The target is a DUF2283 domain-containing protein from Candidatus Bathyarchaeota.

Target sequence: MVTTSLLNLKLERLLPEVQKLAGVKLPKDVTEISLEPDLNLLHIRFRKPVKAELGEPLHPKIHLFRERETGEIVAVDILDPEEMLSAAH

Starting nanobody, numbered sequentially along the chain: EVQLVESGGGLVQPGGSLRLSCAASGSISSADFMAWYRQAPGKGRELVAGIFGEAPAYYADSVKGRFTISRDNAKNTLYLQMNSLRPEDTAVYYCAFLRYGDDGYNRKPYWGQGTLVTVSS

Every structure here is a computed model, and every binding outcome is a prediction drawn from those models, not a measurement.

## Variant 1: two CDR2 positions

The first variant combines p.Phe52Leu and p.Pro56Phe. In the starting nanobody, our initial reference, Phe52 rests against target Leu41, Pro60, Lys61, His63 and Leu79, while Pro56 grazes target Pro60.

Predicted binding is reduced, and no reliable binding mode emerges. Leucine may cover this largely nonpolar patch less well than a ring, or Phe56 may crowd it.

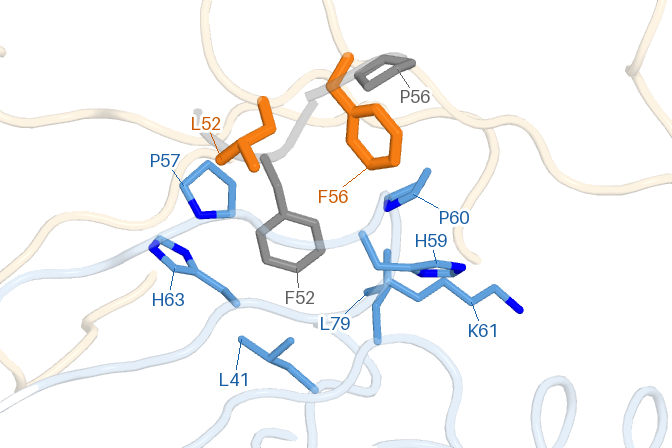
Substitutions p.Phe52Leu and p.Pro56Phe, overlaid on the reference pose near target Leu41, Pro60, His63 and Leu79, with old side chains gray, new ones orange and target residues blue. Each close-up shows one of several predicted models, with close polar atoms joined by dashes; a bond that most other predictions lack is treated as absent in the text.

## Variant 2: position 107

Next comes p.Arg107Phe in CDR3. The arginine forms a salt bridge with target Asp77 and lies against target His43.

The variant ranks lower and cannot be placed confidently on the target. Phenylalanine offers neither charge nor hydrogen bonds, so the likely cost is leaving target Asp77 without its positive partner.

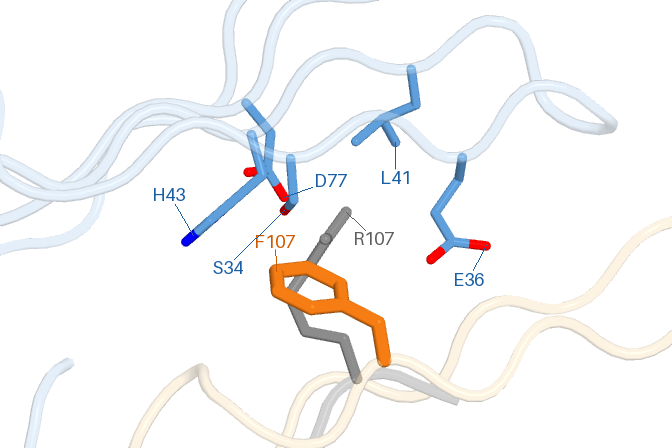
Substitution p.Arg107Phe beside target His43 and Asp77.

## Variant 3: CDR1 and CDR3

This variant carries p.Phe33Val, p.Tyr100Met and p.Asp102Asn. Phe33 contacts target Leu79, Tyr100 touches target Phe65 and hydrogen-bonds to target Asp77, and Asp102 brushes target Lys51.

Predicted affinity falls, with no dependable model of the complex. Valine may be too short to reach target Leu79, but the three effects cannot be separated.

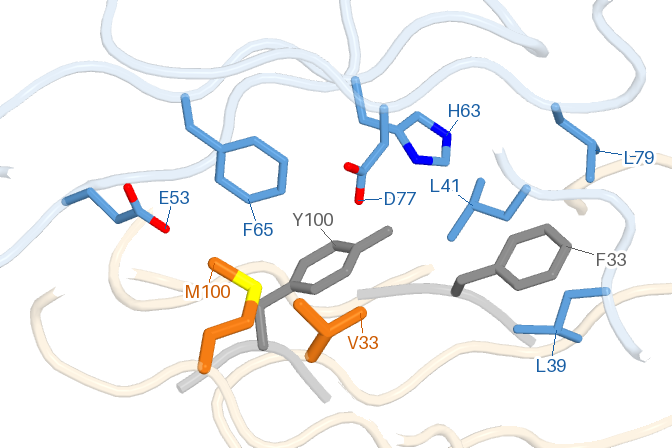
Substitutions p.Tyr100Met and p.Phe33Val near target Phe65, Asp77 and Leu79.

## Variant 4: larger CDR3 side chains

Here p.Tyr100Trp joins p.Gly101Arg, p.Gly104Arg and p.Tyr105Arg. Tyr100 meets target Phe65 and Asp77, and Tyr105 meets target Lys48. Gly101 has no stable contact, while Gly104 skims target His43, Arg45 and Glu53.

The set is expected to hurt, and the pose becomes uncertain. Replacing both glycines may restrict the loop, and the added positive charge could be repelled by target Arg45 and Lys48.

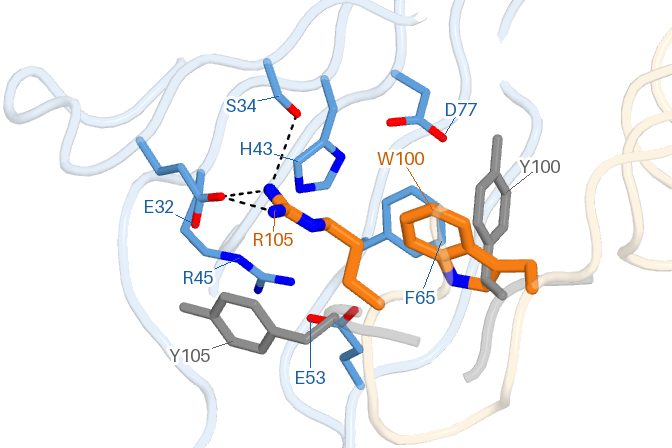
Substitutions p.Tyr100Trp and p.Tyr105Arg near target Glu32, Arg45, Phe65 and Asp77.

## Variant 5: positions 55, 102 and 104

The substitutions are p.Ala55Val, p.Asp102Gly and p.Gly104Ser. All three old residues sit at the edge of contact: Ala55 by target Pro57 and His59, Asp102 by target Lys51, and Gly104 by target His43, Arg45 and Glu53.

This variant ranks higher and becomes the reference. Ser104 hydrogen-bonds to target Arg45 and Glu53 and touches target Phe65. Val55 reaches target Pro57 and Leu58, while Gly102 grazes target Glu53. Serine is a plausible contributor, since its small hydroxyl can both donate and accept hydrogen bonds, though it is not tested alone.

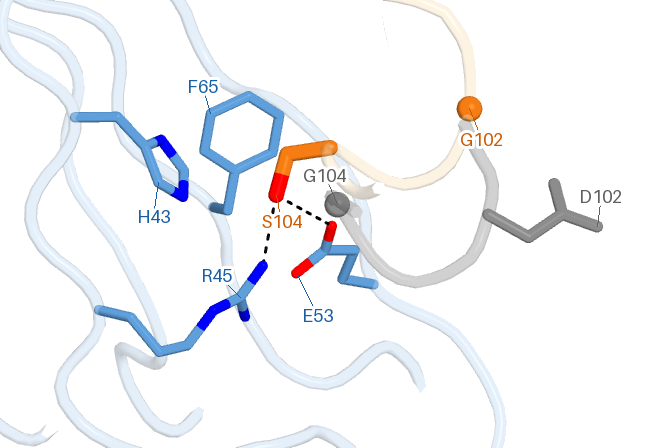
Substitutions p.Gly104Ser and p.Asp102Gly near target His43, Arg45, Glu53 and Phe65.

## Variant 6: two tyrosines

Now p.Tyr58His is paired with p.Tyr100Met. Tyr58 lies on target Pro60 and Lys61 and hydrogen-bonds to target Asp80 and Glu83. Tyr100 contacts target His63 and Phe65 and hydrogen-bonds to target Asp77.

Predicted binding improves, and both substitutions are kept. His58 packs against target Pro60, Lys61 and Leu79, and Met100 against target His63. The contacts do not explain the gain, but the lost tyrosine hydrogen bonds appear dispensable. Methionine at 100 is evidently workable here, which casts suspicion on the other changes in variant 3.

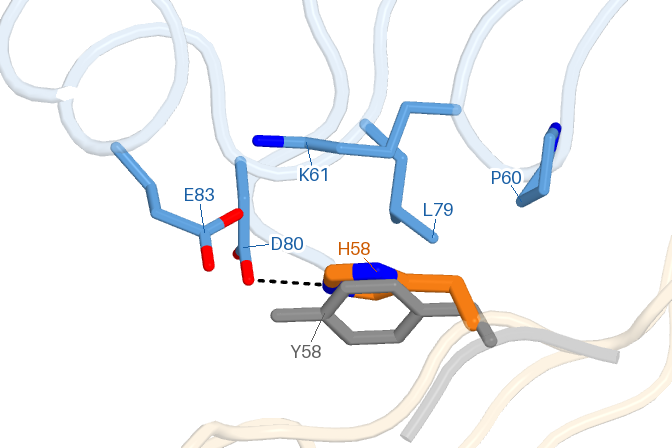
Substitution p.Tyr58His among target Pro60, Lys61, Leu79, Asp80 and Glu83.

## Variant 7: three reversions and a glycine

This variant combines p.Pro56Gly with p.His58Tyr, p.Met100Tyr and p.Gly102Asp. His58 touches target Pro60, Lys61 and Leu79, and Met100 touches target His63. Pro56 and Gly102 only skim target Pro60 and Glu53, respectively.

It ranks below the reference. The tyrosines regain their hydrogen bonds, but Gly56 has no steady contact and binder Tyr105 loses its hold on target Glu32. A looser CDR2, or Asp102 sitting near the like-charged target Glu53, could contribute.

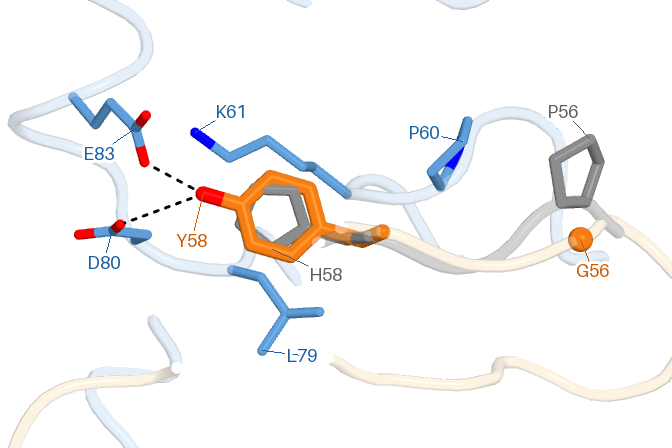
Substitutions p.His58Tyr and p.Pro56Gly near target Pro60, Lys61, Asp80 and Glu83.

## Variant 8: positions 102 and 105

With p.Gly102Tyr and p.Tyr105Gln, one tyrosine enters CDR3 and another leaves. Gly102 sits lightly against target Glu53, and Tyr105 packs against and hydrogen-bonds to target Glu32.

Predicted affinity falls sharply, leaving no trustworthy pose. A large ring at 102 may not fit this part of the loop, though either change could be responsible.

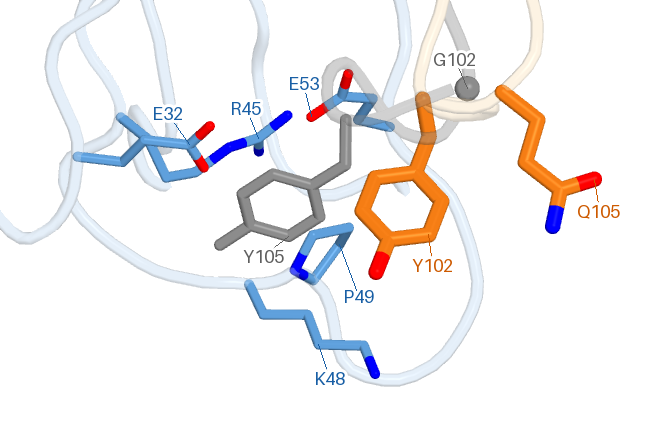
Substitutions p.Gly102Tyr and p.Tyr105Gln near target Glu32, Arg45 and Glu53.

## Variant 9: positions 55, 56 and 105

Here the changes are p.Val55His, p.Pro56Leu and p.Tyr105Phe. Val55 leans on target Pro57, Pro56 brushes target Pro60, and Tyr105 hydrogen-bonds to target Glu32.

The variant ranks far lower, and its placement is unresolved. Phenylalanine lacks the hydroxyl for that bond, but the two bulkier CDR2 residues could equally be disrupting their loop.

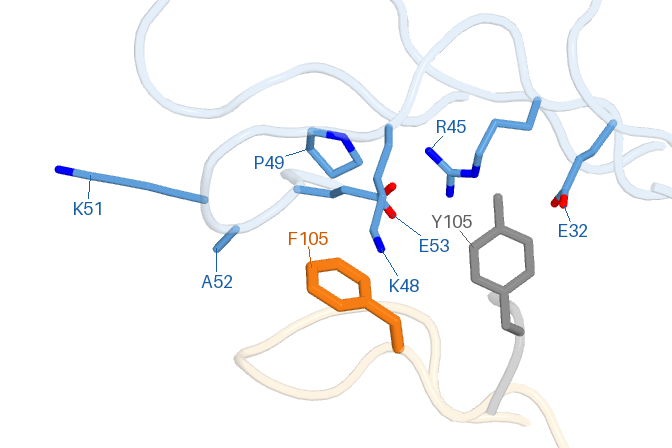
Substitution p.Tyr105Phe, overlaid on the reference pose near target Glu32, Arg45 and Lys48.

## Variant 10: moving a glycine

The pair p.Gly102Asp and p.Tyr105Gly alters the light touch on target Glu53 and the tyrosine bonded to target Glu32.

Predicted binding is greatly reduced, with no convincing complex. Asp102 may be repelled by target Glu53, and moving the glycine could change the loop's preferred shape.

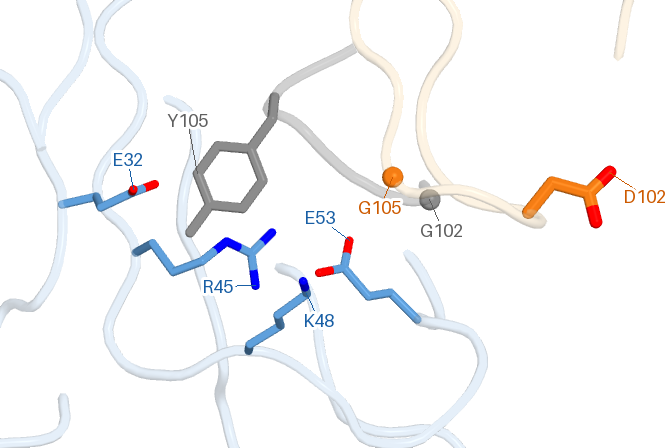
Substitutions p.Tyr105Gly and p.Gly102Asp, overlaid on the reference pose near target Glu32, Arg45 and Glu53.

## Variant 11: along CDR3

This variant brings together p.Gly101Val, p.Gly102Ser, p.Arg107Tyr and p.Pro109Ile. The glycines make little or no contact, Arg107 pairs with target Asp77, and Pro109 rests on target Glu36 and Leu39.

The combination is expected to hurt badly, and the model finds no reliable pose. Losing the salt bridge is the leading suspect, given variant 2, although the other changes may also distort the loop.

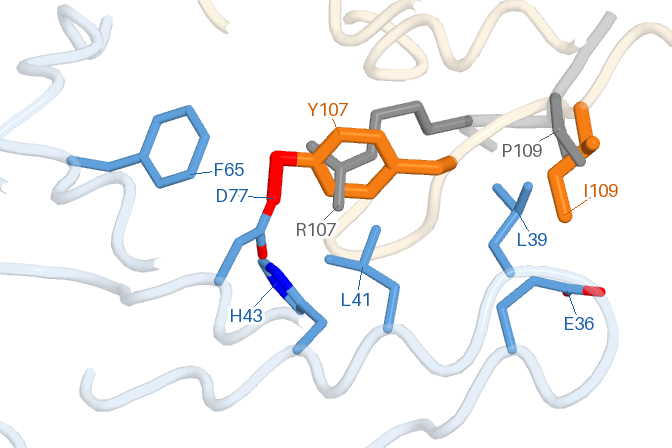
Substitutions p.Arg107Tyr and p.Pro109Ile near target Glu36, Leu39, His43 and Asp77.

## Variant 12: positions 57 and 101

Next are p.Ala57Pro and p.Gly101Asp. Ala57 just reaches target Pro60, and Gly101 has no consistent partner.

Predicted affinity rises, making this the new reference. Neither new residue adds a contact, but binder Ser104 recovers a backbone hydrogen bond to target Glu53 that disappeared in variant 6. The benefit may be indirect, with less flexible residues holding the loops in a suitable shape.

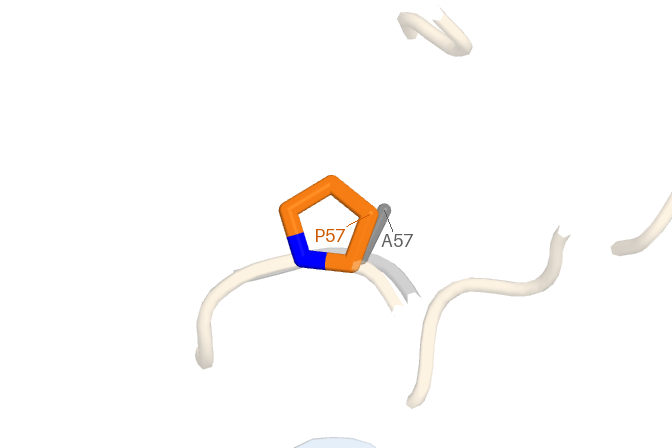
Substitution p.Ala57Pro, with no target residue close enough to draw.

## Variant 13: positions 56 and 100

This variant pairs p.Pro56Leu with p.Met100Arg. Pro56 grazes target Pro60, while Met100 now lies against target His63 and Phe65.

It ranks much lower. Arg100 forms salt bridges with target Glu53 and Asp77, and Leu56 spreads along target Pro57 through Pro60. However, binder Val55 loses target Pro57, and binder Ser104 loses both its backbone bond to target Glu53 and its contact with target Phe65. The new interactions may come at the expense of a better existing fit.

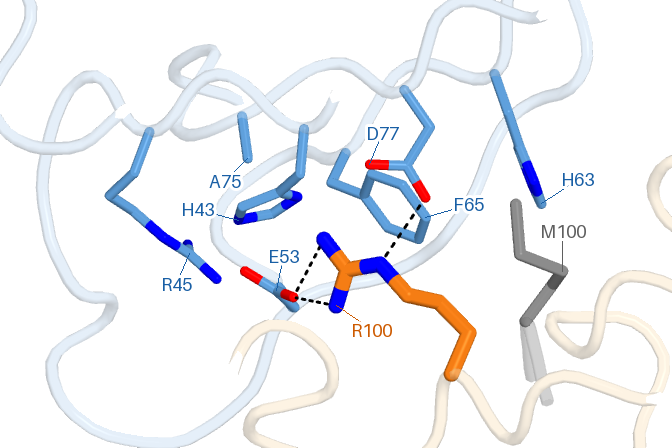
Substitution p.Met100Arg among target Glu53, His63, Phe65 and Asp77.

## Variant 14: two aromatic positions

The substitutions p.Phe33Asn and p.Tyr105Trp replace a ring on target Leu79 and another that now rests on target Arg45 and Pro49.

Predicted binding drops steeply, and the pose is in doubt. Polar asparagine is a poor match for a leucine surface, and variant 3 also lost its pose when Phe33 was replaced. The bulk of Trp105 remains another possible cause.

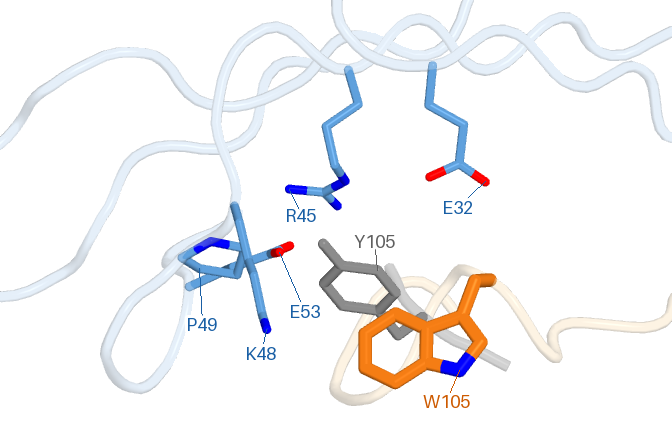
Substitution p.Tyr105Trp, overlaid on the reference pose near target Glu32, Arg45 and Pro49.

## Variant 15: positions 96 and 102

Here p.Ala96Ile accompanies p.Gly102Ala. The old residues make only glancing contact, with target Leu39 and Glu53 respectively.

Predicted binding is essentially unchanged, so the reference stays. Ile96 packs against target Leu39, and Ala102 skims target Glu53 and Phe65. Meanwhile binder Phe52 shifts away from target Lys61, Ile62 and Leu79, so gains and losses may cancel.

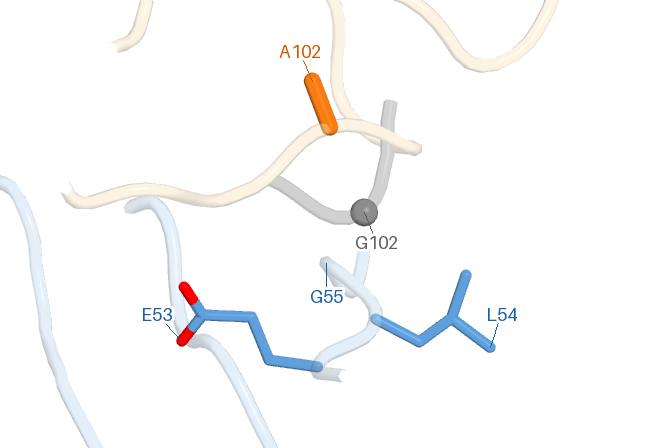
Substitution p.Gly102Ala beside target Glu53, Leu54 and Gly55.

## Variant 16: position 105

On its own, p.Tyr105Asp replaces the ring lying on target Arg45 and Pro49.

The variant ranks about level and is not kept. Asp105 finds no steady partner, and binder Phe52 shifts much as in variant 15. The tyrosine seems dispensable in this reference, which cautions against blaming its loss alone for the earlier setbacks.

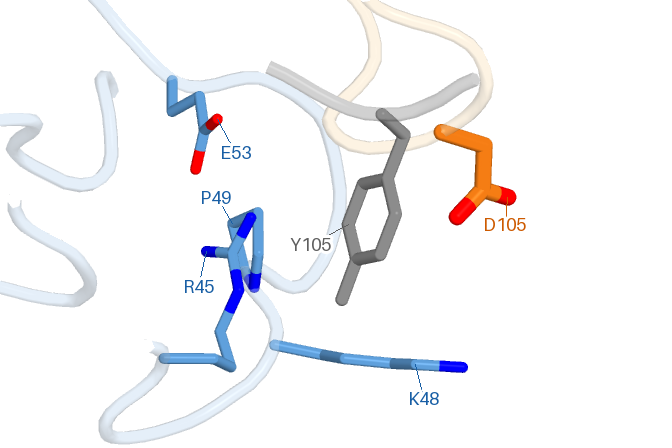
Substitution p.Tyr105Asp near target Arg45, Lys48 and Pro49.

## Variant 17: position 55

The single substitution p.Val55Gly removes a side chain that contacts target Pro57.

It is expected to help and is carried forward. Gly55 hardly touches the target, but neighboring binder Pro56 now settles against target His59 and Pro60. Glycine probably gives the loop the room or backbone freedom to sit closer, which also suggests that valine was not the main benefit in variant 5.

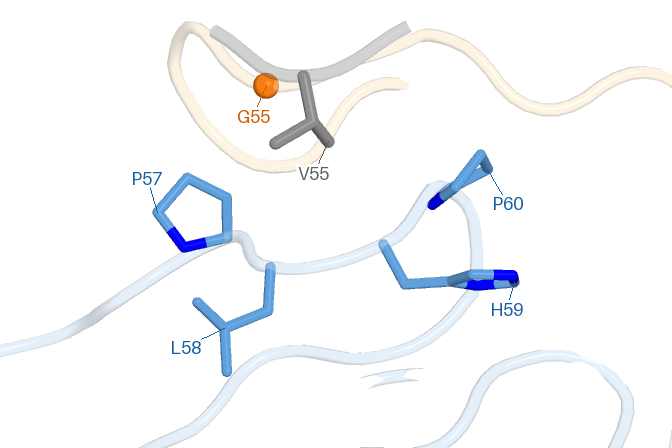
Substitution p.Val55Gly beside target Pro57, Leu58, His59 and Pro60.

## Variant 18: all three loops

This variant combines p.Ala31Ile, p.Met34Val, p.His58Tyr and p.Pro109Ala. Ala31 and Met34 make no steady target contact. His58 rests on target Pro60, Lys61 and Leu79, and Pro109 on target Glu36 and Leu39.

Predicted affinity rises, and all four are kept. Tyr58 covers the same residues as histidine, without its earlier hydrogen bonds. Ala109 only brushes target Leu39, and Ile31 and Val34 stay out of contact. These contacts offer no clear explanation, though the loops may be better supported internally.

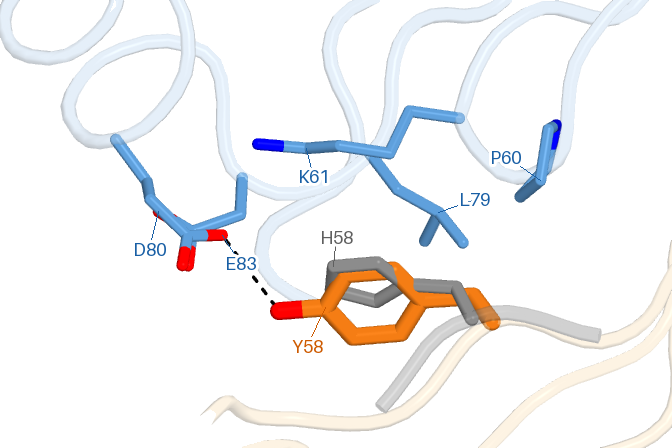
Substitution p.His58Tyr among target Pro60, Lys61, Leu79, Asp80 and Glu83.

## What this target wants from a binder

Variant 18 is the best design overall, ranking far above the start with a confidently modeled interface.

Final sequence: EVQLVESGGGLVQPGGSLRLSCAASGSISSIDFVAWYRQAPGKGRELVAGIFGEGPPYYADSVKGRFTISRDNAKNTLYLQMNSLRPEDTAVYYCAFLRMDGDSYNRKAYWGQGTLVTVSS

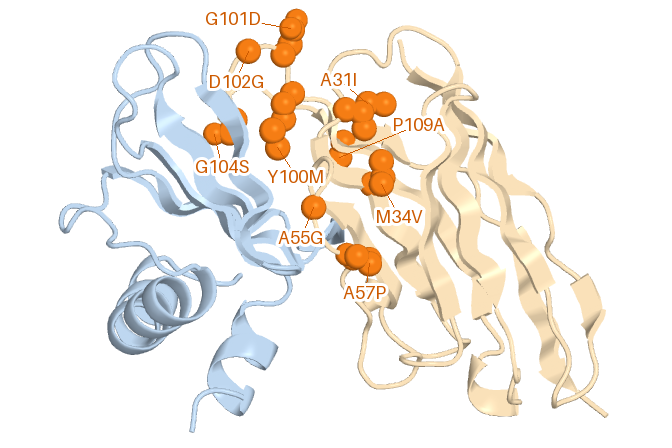
The final complex, with the target pale blue, the binder pale orange and side chains that differ from the start as orange spheres.

The predictions favor aromatic and nonpolar cover for the surface around target Pro60, His63 and Leu79. Binder Phe52 is central, supported by Phe33, Leu47 and a ring at 58, either tyrosine or histidine. Binder Tyr37, Leu98 and Trp111 surround target Leu39, although none of them is varied here.

On the polar side, the clearest preference is for binder Arg107 opposite target Asp77. The higher-ranking designs also have a small hydroxyl, Ser104, between target Arg45 and Glu53, and a flexible nonpolar Met100 beside target Phe65. Loop shape appears to matter too: the predictions favor Gly55 ahead of Pro56 and Pro57, and a small residue at 102. Binder position 105 contacts the target but can lose its ring at little predicted cost.

The change most clearly to avoid is trading Arg107 for an uncharged ring. Variants that replace Phe33, Phe52 or Pro56, or add arginines to CDR3, also rank lower, though always with other substitutions present. Extra hydrogen bonds and salt bridges do not by themselves secure better predicted binding, so each should be weighed against the contacts it displaces.